# Fitting a nanobody to an AlkB-like dioxygenase: a study in side-chain choice

## The target and its site

The target is an alpha-ketoglutarate-dependent dioxygenase AlkB-like domain-containing protein from Rhabditida, an order of nematodes; the sequence used may be one domain of it. Enzymes of this family use iron and alpha-ketoglutarate to carry out oxidations.

Target sequence: MKRLRYEKSHWDDAIHLYREREQRKWSPANEIVIQRIRDASFPPDAQHLTYVHILDLHKDGVIKPHIDSIRYCGDVITGVCLLSDAVMRLRHKDRKNELIVDLMLPRRCLYRMGEEGRYEFTHEVLSNEESMFNGQRVEKTRRISIICRDLPHPEHQAEAAAIKMKPIPEAA

The binder is a nanobody of 116 residues, numbered sequentially along the chain rather than by an antibody scheme.

Starting binder sequence: EVQLVESGGGLVQAGGSLRLSCAASGSISSALLIGWYRQAPGKQRVVVASINSLDDLTYSNSVKGRFTISRDNAKNTVYLQMNSLKPEDTAVYYCWLLRLSMIEYWGQGTQVTVSS

In silico complex, binder last:
């Protein structure tokens, strides 16, 4: 029996104590769920990244403020929160102490970041110690995110073509 | 804090060779893409070569057949072997990594100058 290990933060980066995997194959029942997520979150003509990002965050793990690559990811990022509630904080990249929005993300919710929220605001998931919403504590435990993204804008797609992945790496 | 550190740049005559190295502070085995960009004076930063998560290699047309990208996951290091160098290859070369979470990392760059 093999135990998966969380990535300790050797990267001075936004995500600590996590493990992640790309998933492209789903049971028929889960494919329906993935399609519902895509239909709810993306325009009907969106070109999706062919994989779904699974992010498993340890209870003591954090997601620090960041903006997803504009060269490798398009207008919409959507996620389903599993196992735990969390508070997502958005800060305007140029006015970080002035323009701040907190979002309560209950477990099993769907969230969508698009347009200005996707490009002009950093996003983070607060640590359990900082996890407050409207003056009330929101306990964060182990959290799994199911994240769907679309292709970047056409001017970036030649570079992004290098990501062309076959549908299946093996399941982790 | 520095997460990607390039080395091996320098001055070389046309027709010569250089080997660039990039040491990563974190595991590179899970990278969605890892590779090299370059920026010539007055130009945009452009991709030179990359390795994806399936070990497929991609090269820009201007370097195919002359440059070879490779990596050593045990050492968290990626390499660029540059042969048959031309003055047009003069640029700052940047190590670059993209994670599955769509977070990009850049090295500080190393200068490569190819004299005639």
């Amino acid at each position: 029996m093999k135990r998966l290990r969380y990535e300790k933060s050797h990267w001075d980066d936004a995500i600590h104590l996590y493990r992640e995997r790309e998933q492209r194959k789903w049971s028929p029942a889960n494919e329906i769920v993935i399609q519902r997520i895509r239909d709810a979150s993306f325009p009907p003509d969106a070109q999706h990244l062919t994989y779904v990002h699974i992010l498993d965050l340890h209870k003591d793990g954090v997601i620090k403020p960041h903006i997803d690559s504009i060269r490798y990811c398009g207008d919409v990022i959507t996620g389903v929160c599993l196992l735990s509630d969390a508070v997502m904080r958005l800060r305007h990249k140029d006015r970080k102490n002035e323009l701040i929005v907190d979002l309560m993300l209950p477990r099993r919710c769907l969230y969508r970041m698009g347009e200005e929220g996707r490009y002009e605001f950093t996003h983070e998931v607060l640590s359990n110690e900082e996890s407050m919403f409207n003056g009330q504590r929101v306990e964060k435990t182990r959290r799994i995110s199911i994240i769907c993204r679309d292709l970047p804008h056409p001017e970036h797609q030649a570079e992004a073509a290098a990501i062309k992945m076959k549908p299946i790496p093996e399941a982790a | 804090e520095v997460q990607l550190v390039e080395s091996g740049g320098g001055l070389v005559q046309a027709g010569g060779s250089l080997r660039l190295s990039c040491a990563a502070s974190g595991s590179i085995s899970s990278a969605l893409l890892i590779g090299w960009y370059r920026q010539a004076p007055g130009k945009q930063r452009v991709v030179v070569a990359s390795i994806n998560s399936l070990d497929d290699l991609t090269y820009s047309n201007s370097v195919k057949g002359r440059f070879t990208i490779s990596r050593d996951n045990a050492k968290n290091t990626v390499y660029l072997q540059m042969n048959s160098l031309k003055p047009e290859d003069t640029a700052v070369y940047y190590c670059w990594l993209l994670r599955l979470s769509m977070i990009e990392y850049w090295g500080q760059g190393t200068q490569v100058t190819v004299s005639s």

Nothing here was measured in the lab: the structures were modelled, and changes in binding were judged by how a structure prediction model rated the interface.

The site is mixed. One part is a loop running from the target's His10 to Ile15. Next to it lie strand residues Tyr18, Glu20, Arg21, Glu22 and His53, with Tyr51 close by. A second loop, His66 to Cys73, carries Asp68 and Arg71, and a helix with Ala162 and Ile163 leads into a tail of lysines and Met165. Greasy patches therefore sit beside charges of both signs. Each step below was compared with the best design so far.

## The outer edge of CDR1

The first step was S27M. The binder's Ser27, in CDR1, made only slight contact with the target's Trp11. The edit ranked level with the starting design, which was kept. Met27 touched Trp11 just as lightly, so the longer, greasier side chain probably found little to bury against.

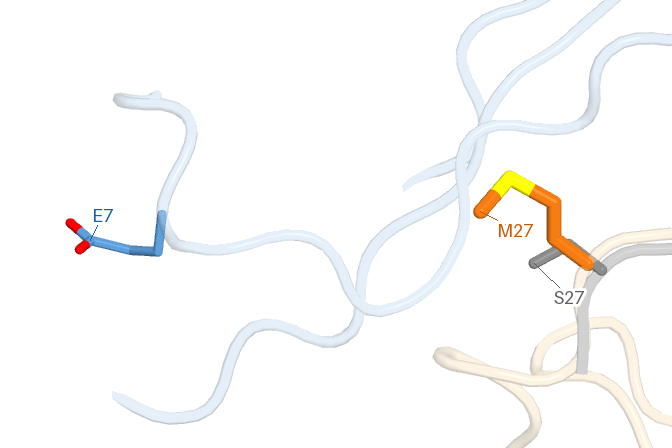
S27M, with the old side chain in gray, the new one in orange and the target's Glu7 in blue. These views use one predicted model apiece and draw its polar contacts as dashes; the text goes by what most predictions agree on, which may be fewer bonds.

## The middle and end of CDR3

The next step was L100D. In the binder's CDR3, Leu100 packed against the target's Glu20, Arg21, Glu22, Tyr51 and His53. The edit was predicted to impair binding and was dropped. Asp100 touched only Glu20 and Glu22, both negatively charged like itself, and that repulsion is a likely cause.

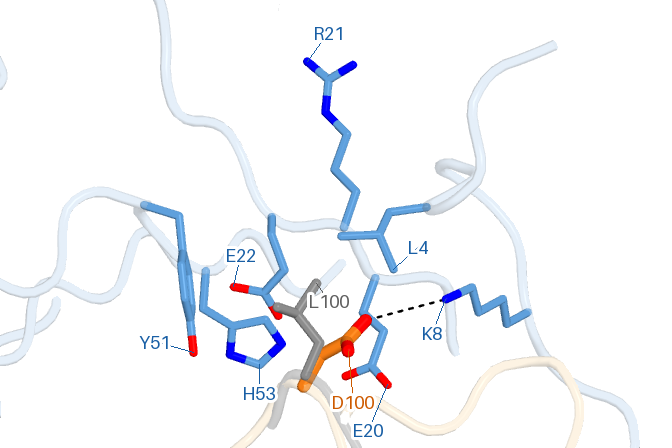
L100D beside the target's Glu20, Arg21, Glu22, Tyr51 and His53.

E104S came next. The binder's Glu104, near the end of CDR3, formed a salt bridge with the target's Arg71 and both hydrogen-bonded to and packed against Ser69. The edit ranked lower, so Glu104 stayed. Ser104 only grazed Ser69; the loss of a negative charge facing Arg71 probably mattered.

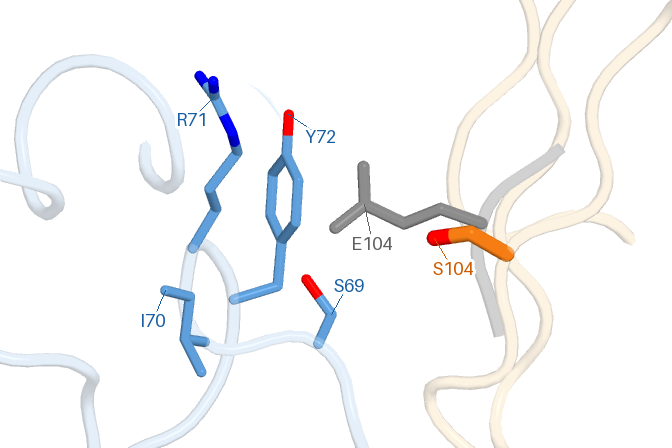
E104S beside the target's Ser69, Ile70, Arg71 and Tyr72.

One residue along, the edit was Y105N. The binder's Tyr105 packed on the target's Trp11 and Asp13 and hydrogen-bonded to Asp13. The calculation saw no real difference, and the best design so far was unchanged. Asn105 held no steady contact with the target, which suggests that the tyrosine's contacts added little to the predicted binding.

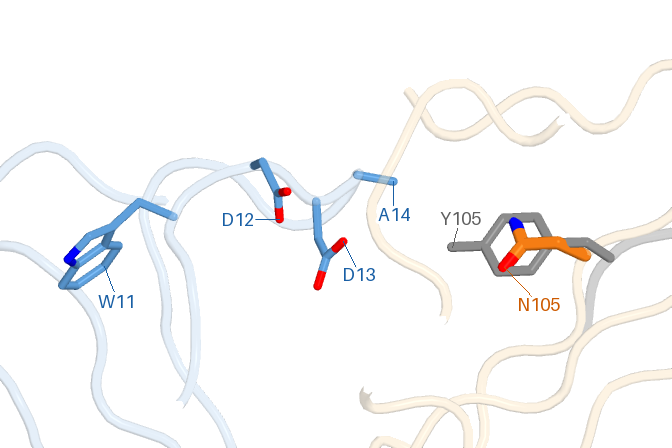
Y105N beside the target's Trp11, Asp12, Asp13 and Ala14.

The following step returned to position 100 with L100I, where the binder's leucine still packed on Glu20, Arg21, Glu22, Tyr51 and His53. This edit was favored by the calculation and was carried forward. Ile100 kept all five packing contacts, and its backbone gained a hydrogen bond to the target's Tyr51. Isoleucine is as greasy as leucine but branches closer to the backbone, a shape that may suit this spot better. Contacts from the binder's Gln3 to Trp11 and Asp12 vanished here, as they had in steps that ranked lower or level, so they were a poor guide to outcome.

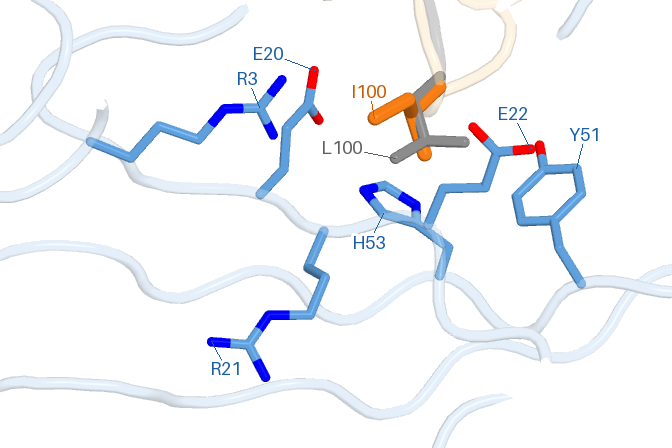
L100I beside the target's Glu20, Arg21, Glu22, Tyr51 and His53.

## CDR2 and CDR3, by the helix and its tail

D56Y moved to CDR2, where the binder's Asp56 had no steady contact with the target. The modelled interaction was neither stronger nor weaker, and the edit was not kept. Tyr56 did pack on the target's Met165 and Pro167. The added contact evidently counted for little, and the model does not show why.

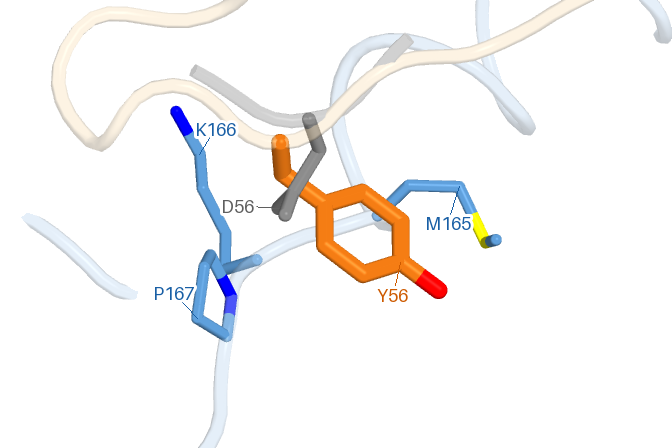
D56Y beside the target's Met165, Lys166 and Pro167.

Y105R revisited the end of CDR3. In the best design so far, the binder's Tyr105 hydrogen-bonded to the target's Asp13. The edit ranked about equal and was set aside. Arg105 formed a salt bridge with Asp13, as opposite charges would allow, in place of the tyrosine's hydrogen bond. Together with Y105N, this suggests that position 105 tolerates quite different side chains.

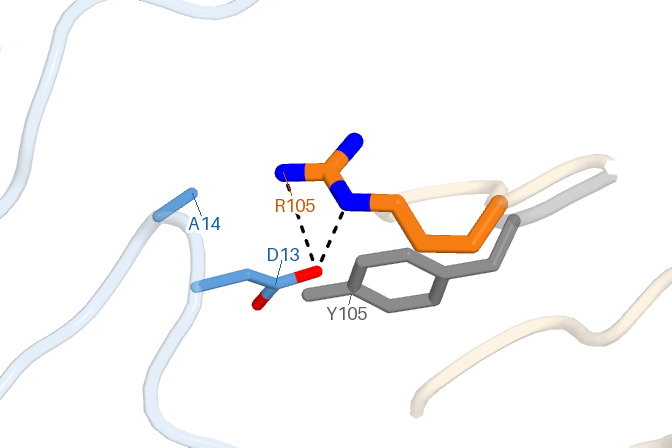
Y105R beside the target's Asp13 and Ala14.

I100N then tested the new isoleucine, which packed on Glu20, Arg21, Glu22, Tyr51 and His53 and made its backbone hydrogen bond to Tyr51. The modelled interaction became much weaker, and Ile100 was retained. Asn100 only brushed the target's Tyr18 and Glu20. A polar side chain probably cannot replace the greasy packing, and the binder's neighboring Leu32 and Leu33 also changed partners.

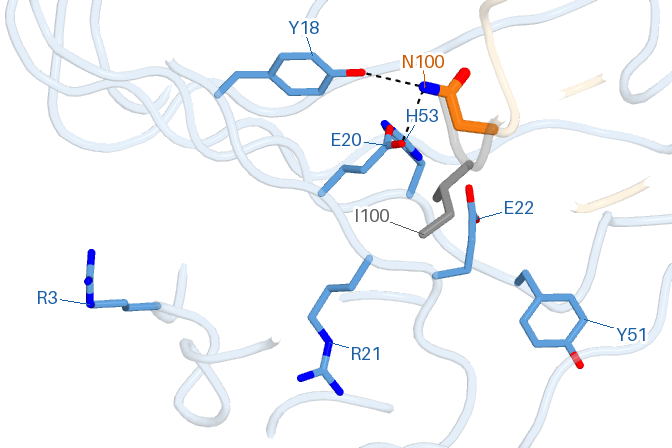
I100N beside the target's Tyr18, Glu20, Arg21, Glu22, Tyr51 and His53.

With T58M, attention went back to CDR2, where the binder's Thr58 packed on the target's Ala162. Predicted binding held steady, and threonine stayed. Met58 packed on the same alanine, so the extra length seems to have brought no useful new contact.

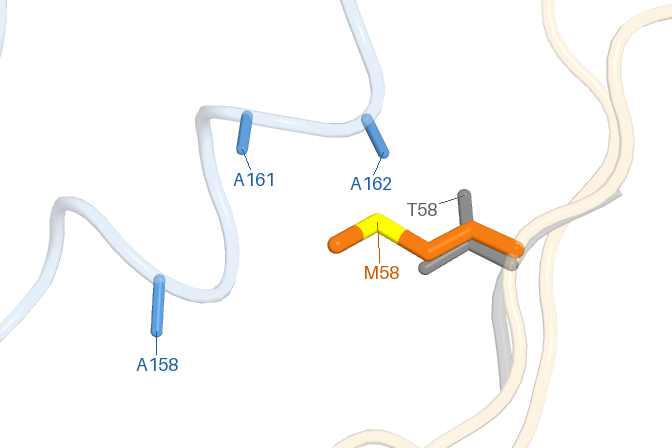
T58M beside the target's Ala158, Ala161 and Ala162.

L98Y changed a CDR3 leucine that packed on the target's Tyr72. It was strongly disfavored by the calculation and went no further. The model could not place the altered binder with any confidence, so there are no new contacts to read. The greater bulk of tyrosine, or its polar hydroxyl, may not fit here.

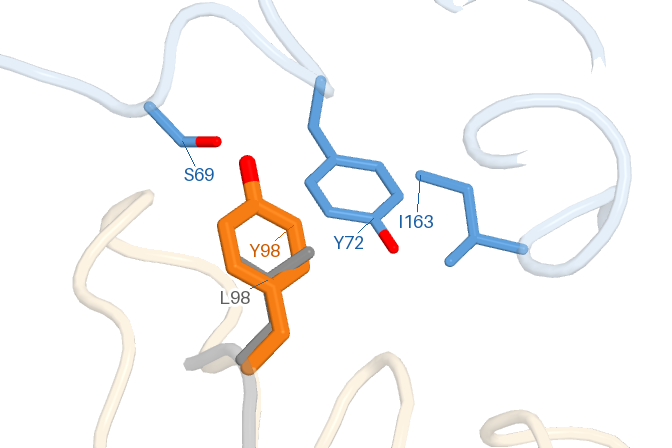
L98Y beside the target's Ser69, Tyr72 and Ile163.

L54A shortened a CDR2 side chain. In the best design so far, which already carried Ile100, the binder's Leu54 had no steady contact with the target. The edit ranked higher and was carried forward alongside Ile100. Ala54 packed on the target's Met165, so a smaller side chain may let this part of CDR2 sit more comfortably against the tail.

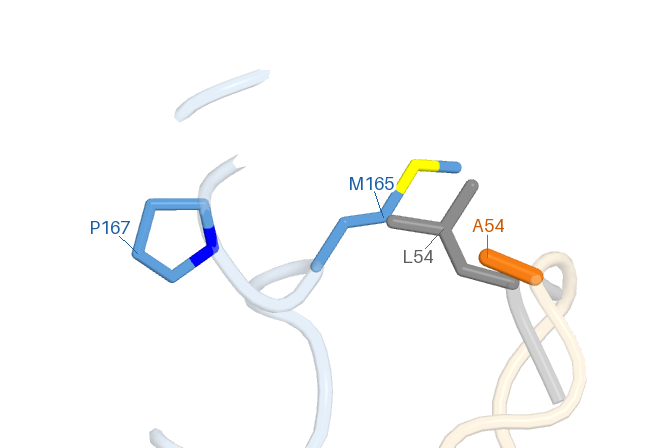
L54A beside the target's Met165 and Pro167.

## The CDR3 tip and its flanks

S101W replaced a small CDR3 residue. The binder's Ser101 touched the target through its backbone, which hydrogen-bonded to Arg149. The edit ranked far lower, and serine was kept. Trp101 preserved that hydrogen bond and packed on the target's Ala14, Ile15, His53 and His66, yet the binder's Arg99, Ile103 and Tyr105 each lost a packing contact. Tryptophan's bulk probably disturbed its neighbors more than its own contacts repaid.

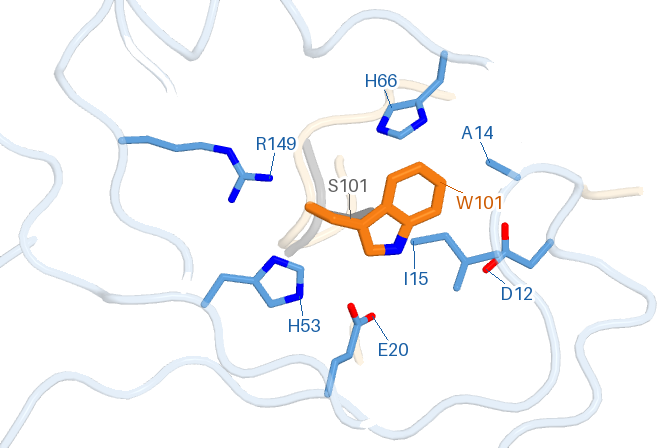
S101W beside the target's Ala14, Ile15, His53, His66 and Arg149.

R99K exchanged one positive charge for another. The binder's Arg99 formed a salt bridge with the target's Glu20, hydrogen-bonded to Tyr18, and packed on Tyr18 and Trp11. The calculation was indifferent, and arginine remained. Lys99 only skimmed Tyr18 and Glu20. Keeping the positive charge near Glu20 may have been enough, though the thinner contacts alone would not have suggested a level result.

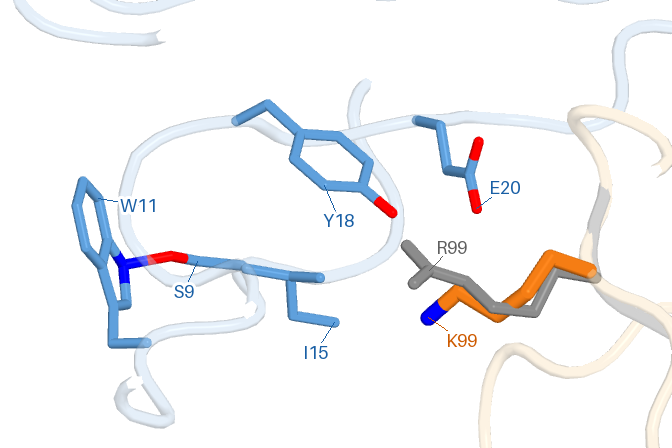
R99K beside the target's Trp11, Ile15, Tyr18 and Glu20.

Y105P was the next edit at position 105, where the binder's tyrosine now packed on the target's Trp11. It was predicted to impair binding severely and was rejected. The model gave no trustworthy placement for this variant. Since asparagine and arginine had both been tolerated here, the likelier problem is proline's restriction of the backbone, not the loss of the tyrosine side chain.

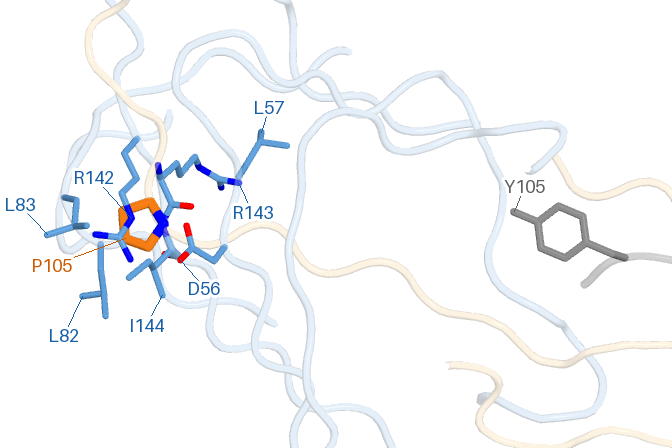
Y105P laid onto the earlier design's pose, with the target's Asp56, Leu57, Leu82, Leu83, Arg142, Arg143 and Ile144.

## Back to CDR1 and the heart of CDR3

S27Y tried an aromatic residue at the edge of CDR1, where the binder's Ser27 made its faint contact with the target's Trp11. Predicted binding was essentially unchanged, and serine stayed. Tyr27 met Trp11 no more closely. As with methionine, size at this position appears to gain nothing.

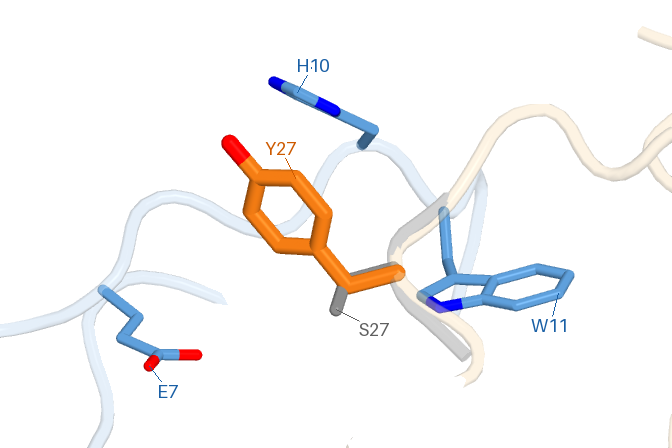
S27Y beside the target's Glu7, His10 and Trp11.

I100L put leucine back at position 100, now with Ala54 present. The binder's Ile100 packed on Glu20, Arg21, Glu22, Tyr51 and His53, with its backbone hydrogen-bonded to Tyr51. The edit ranked lower, and isoleucine was kept. Leu100 packed on the same five residues but lacked the backbone hydrogen bond. The preference for isoleucine thus held in both backgrounds, again probably a matter of side-chain shape.

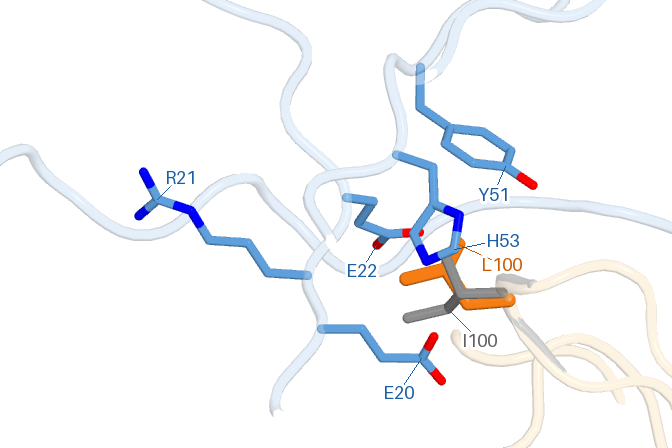
I100L beside the target's Glu20, Arg21, Glu22, Tyr51 and His53.

M102F altered a CDR3 methionine that packed on the target's Tyr51, Asp68, Ser69, Tyr72, Cys73 and Arg149, while its backbone hydrogen-bonded to the backbone of Ser69. The modelled interaction was much weaker, and Met102 stayed. Phe102 kept the backbone bond and most of the packing, and added Leu49. Its own contacts therefore do not explain the drop; a stiffer, bulkier ring may fit less well among its neighbors.

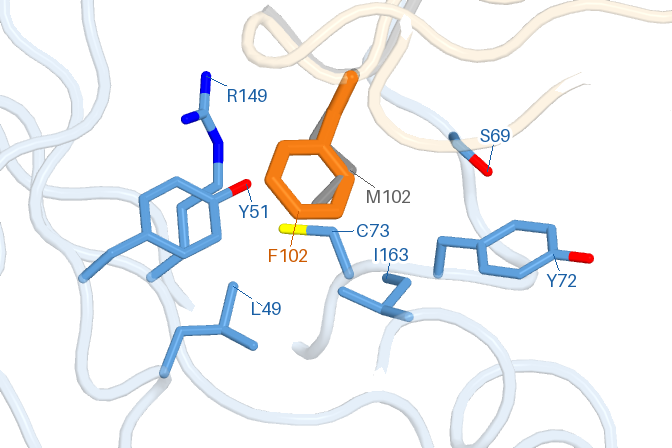
M102F beside the target's Leu49, Tyr51, Ser69, Tyr72, Cys73 and Arg149.

The overall best design was the starting nanobody with L54A/L100I, which ranked higher than the start.

Final binder sequence: EVQLVESGGGLVQAGGSLRLSCAASGSISSALLIGWYRQAPGKQRVVVASINSADDLTYSNSVKGRFTISRDNAKNTVYLQMNSLKPEDTAVYYCWLLRISMIEYWGQGTQVTVSS

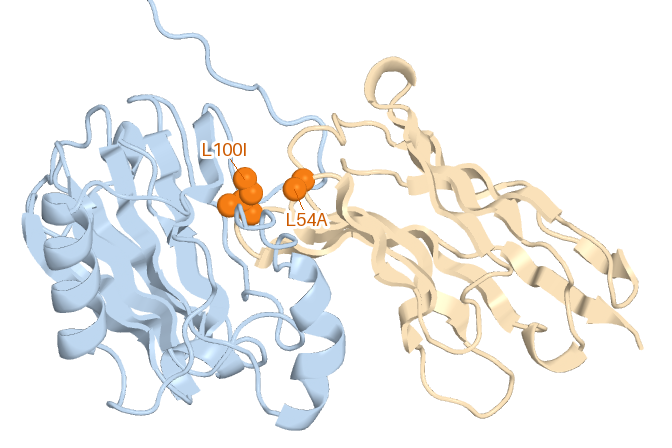
The whole final complex, with the target in pale blue, the binder in pale orange, and the side chains that differ from the start as orange spheres.

## What this target wants from a binder

The predictions favor a CDR3 that does most of the work. Position 100 calls for a greasy side chain against the target's Glu20, Arg21, Glu22, Tyr51 and His53. Isoleucine was preferred to leucine twice, while aspartate and asparagine both ranked lower. Position 104 favors a negative charge facing Arg71, although only serine was tried instead.

Positions 98, 101 and 102 appear tightly fitted: leucine, serine and methionine were each favored over the one larger or aromatic residue tested. Adding bulk there is best avoided, even when it promises more contacts. Position 99 accepted either positively charged residue near Glu20. Position 105 tolerated varied side chains but not proline.

In CDR2, a small alanine at position 54 was favored beside Met165, while larger residues at 56 and 58 changed nothing, as did those at 27 in CDR1. The binder's Leu33, Trp96 and Ile103 also touch the target, but they were never varied, so their importance remains open. Whether any of these designs truly binds is unknown.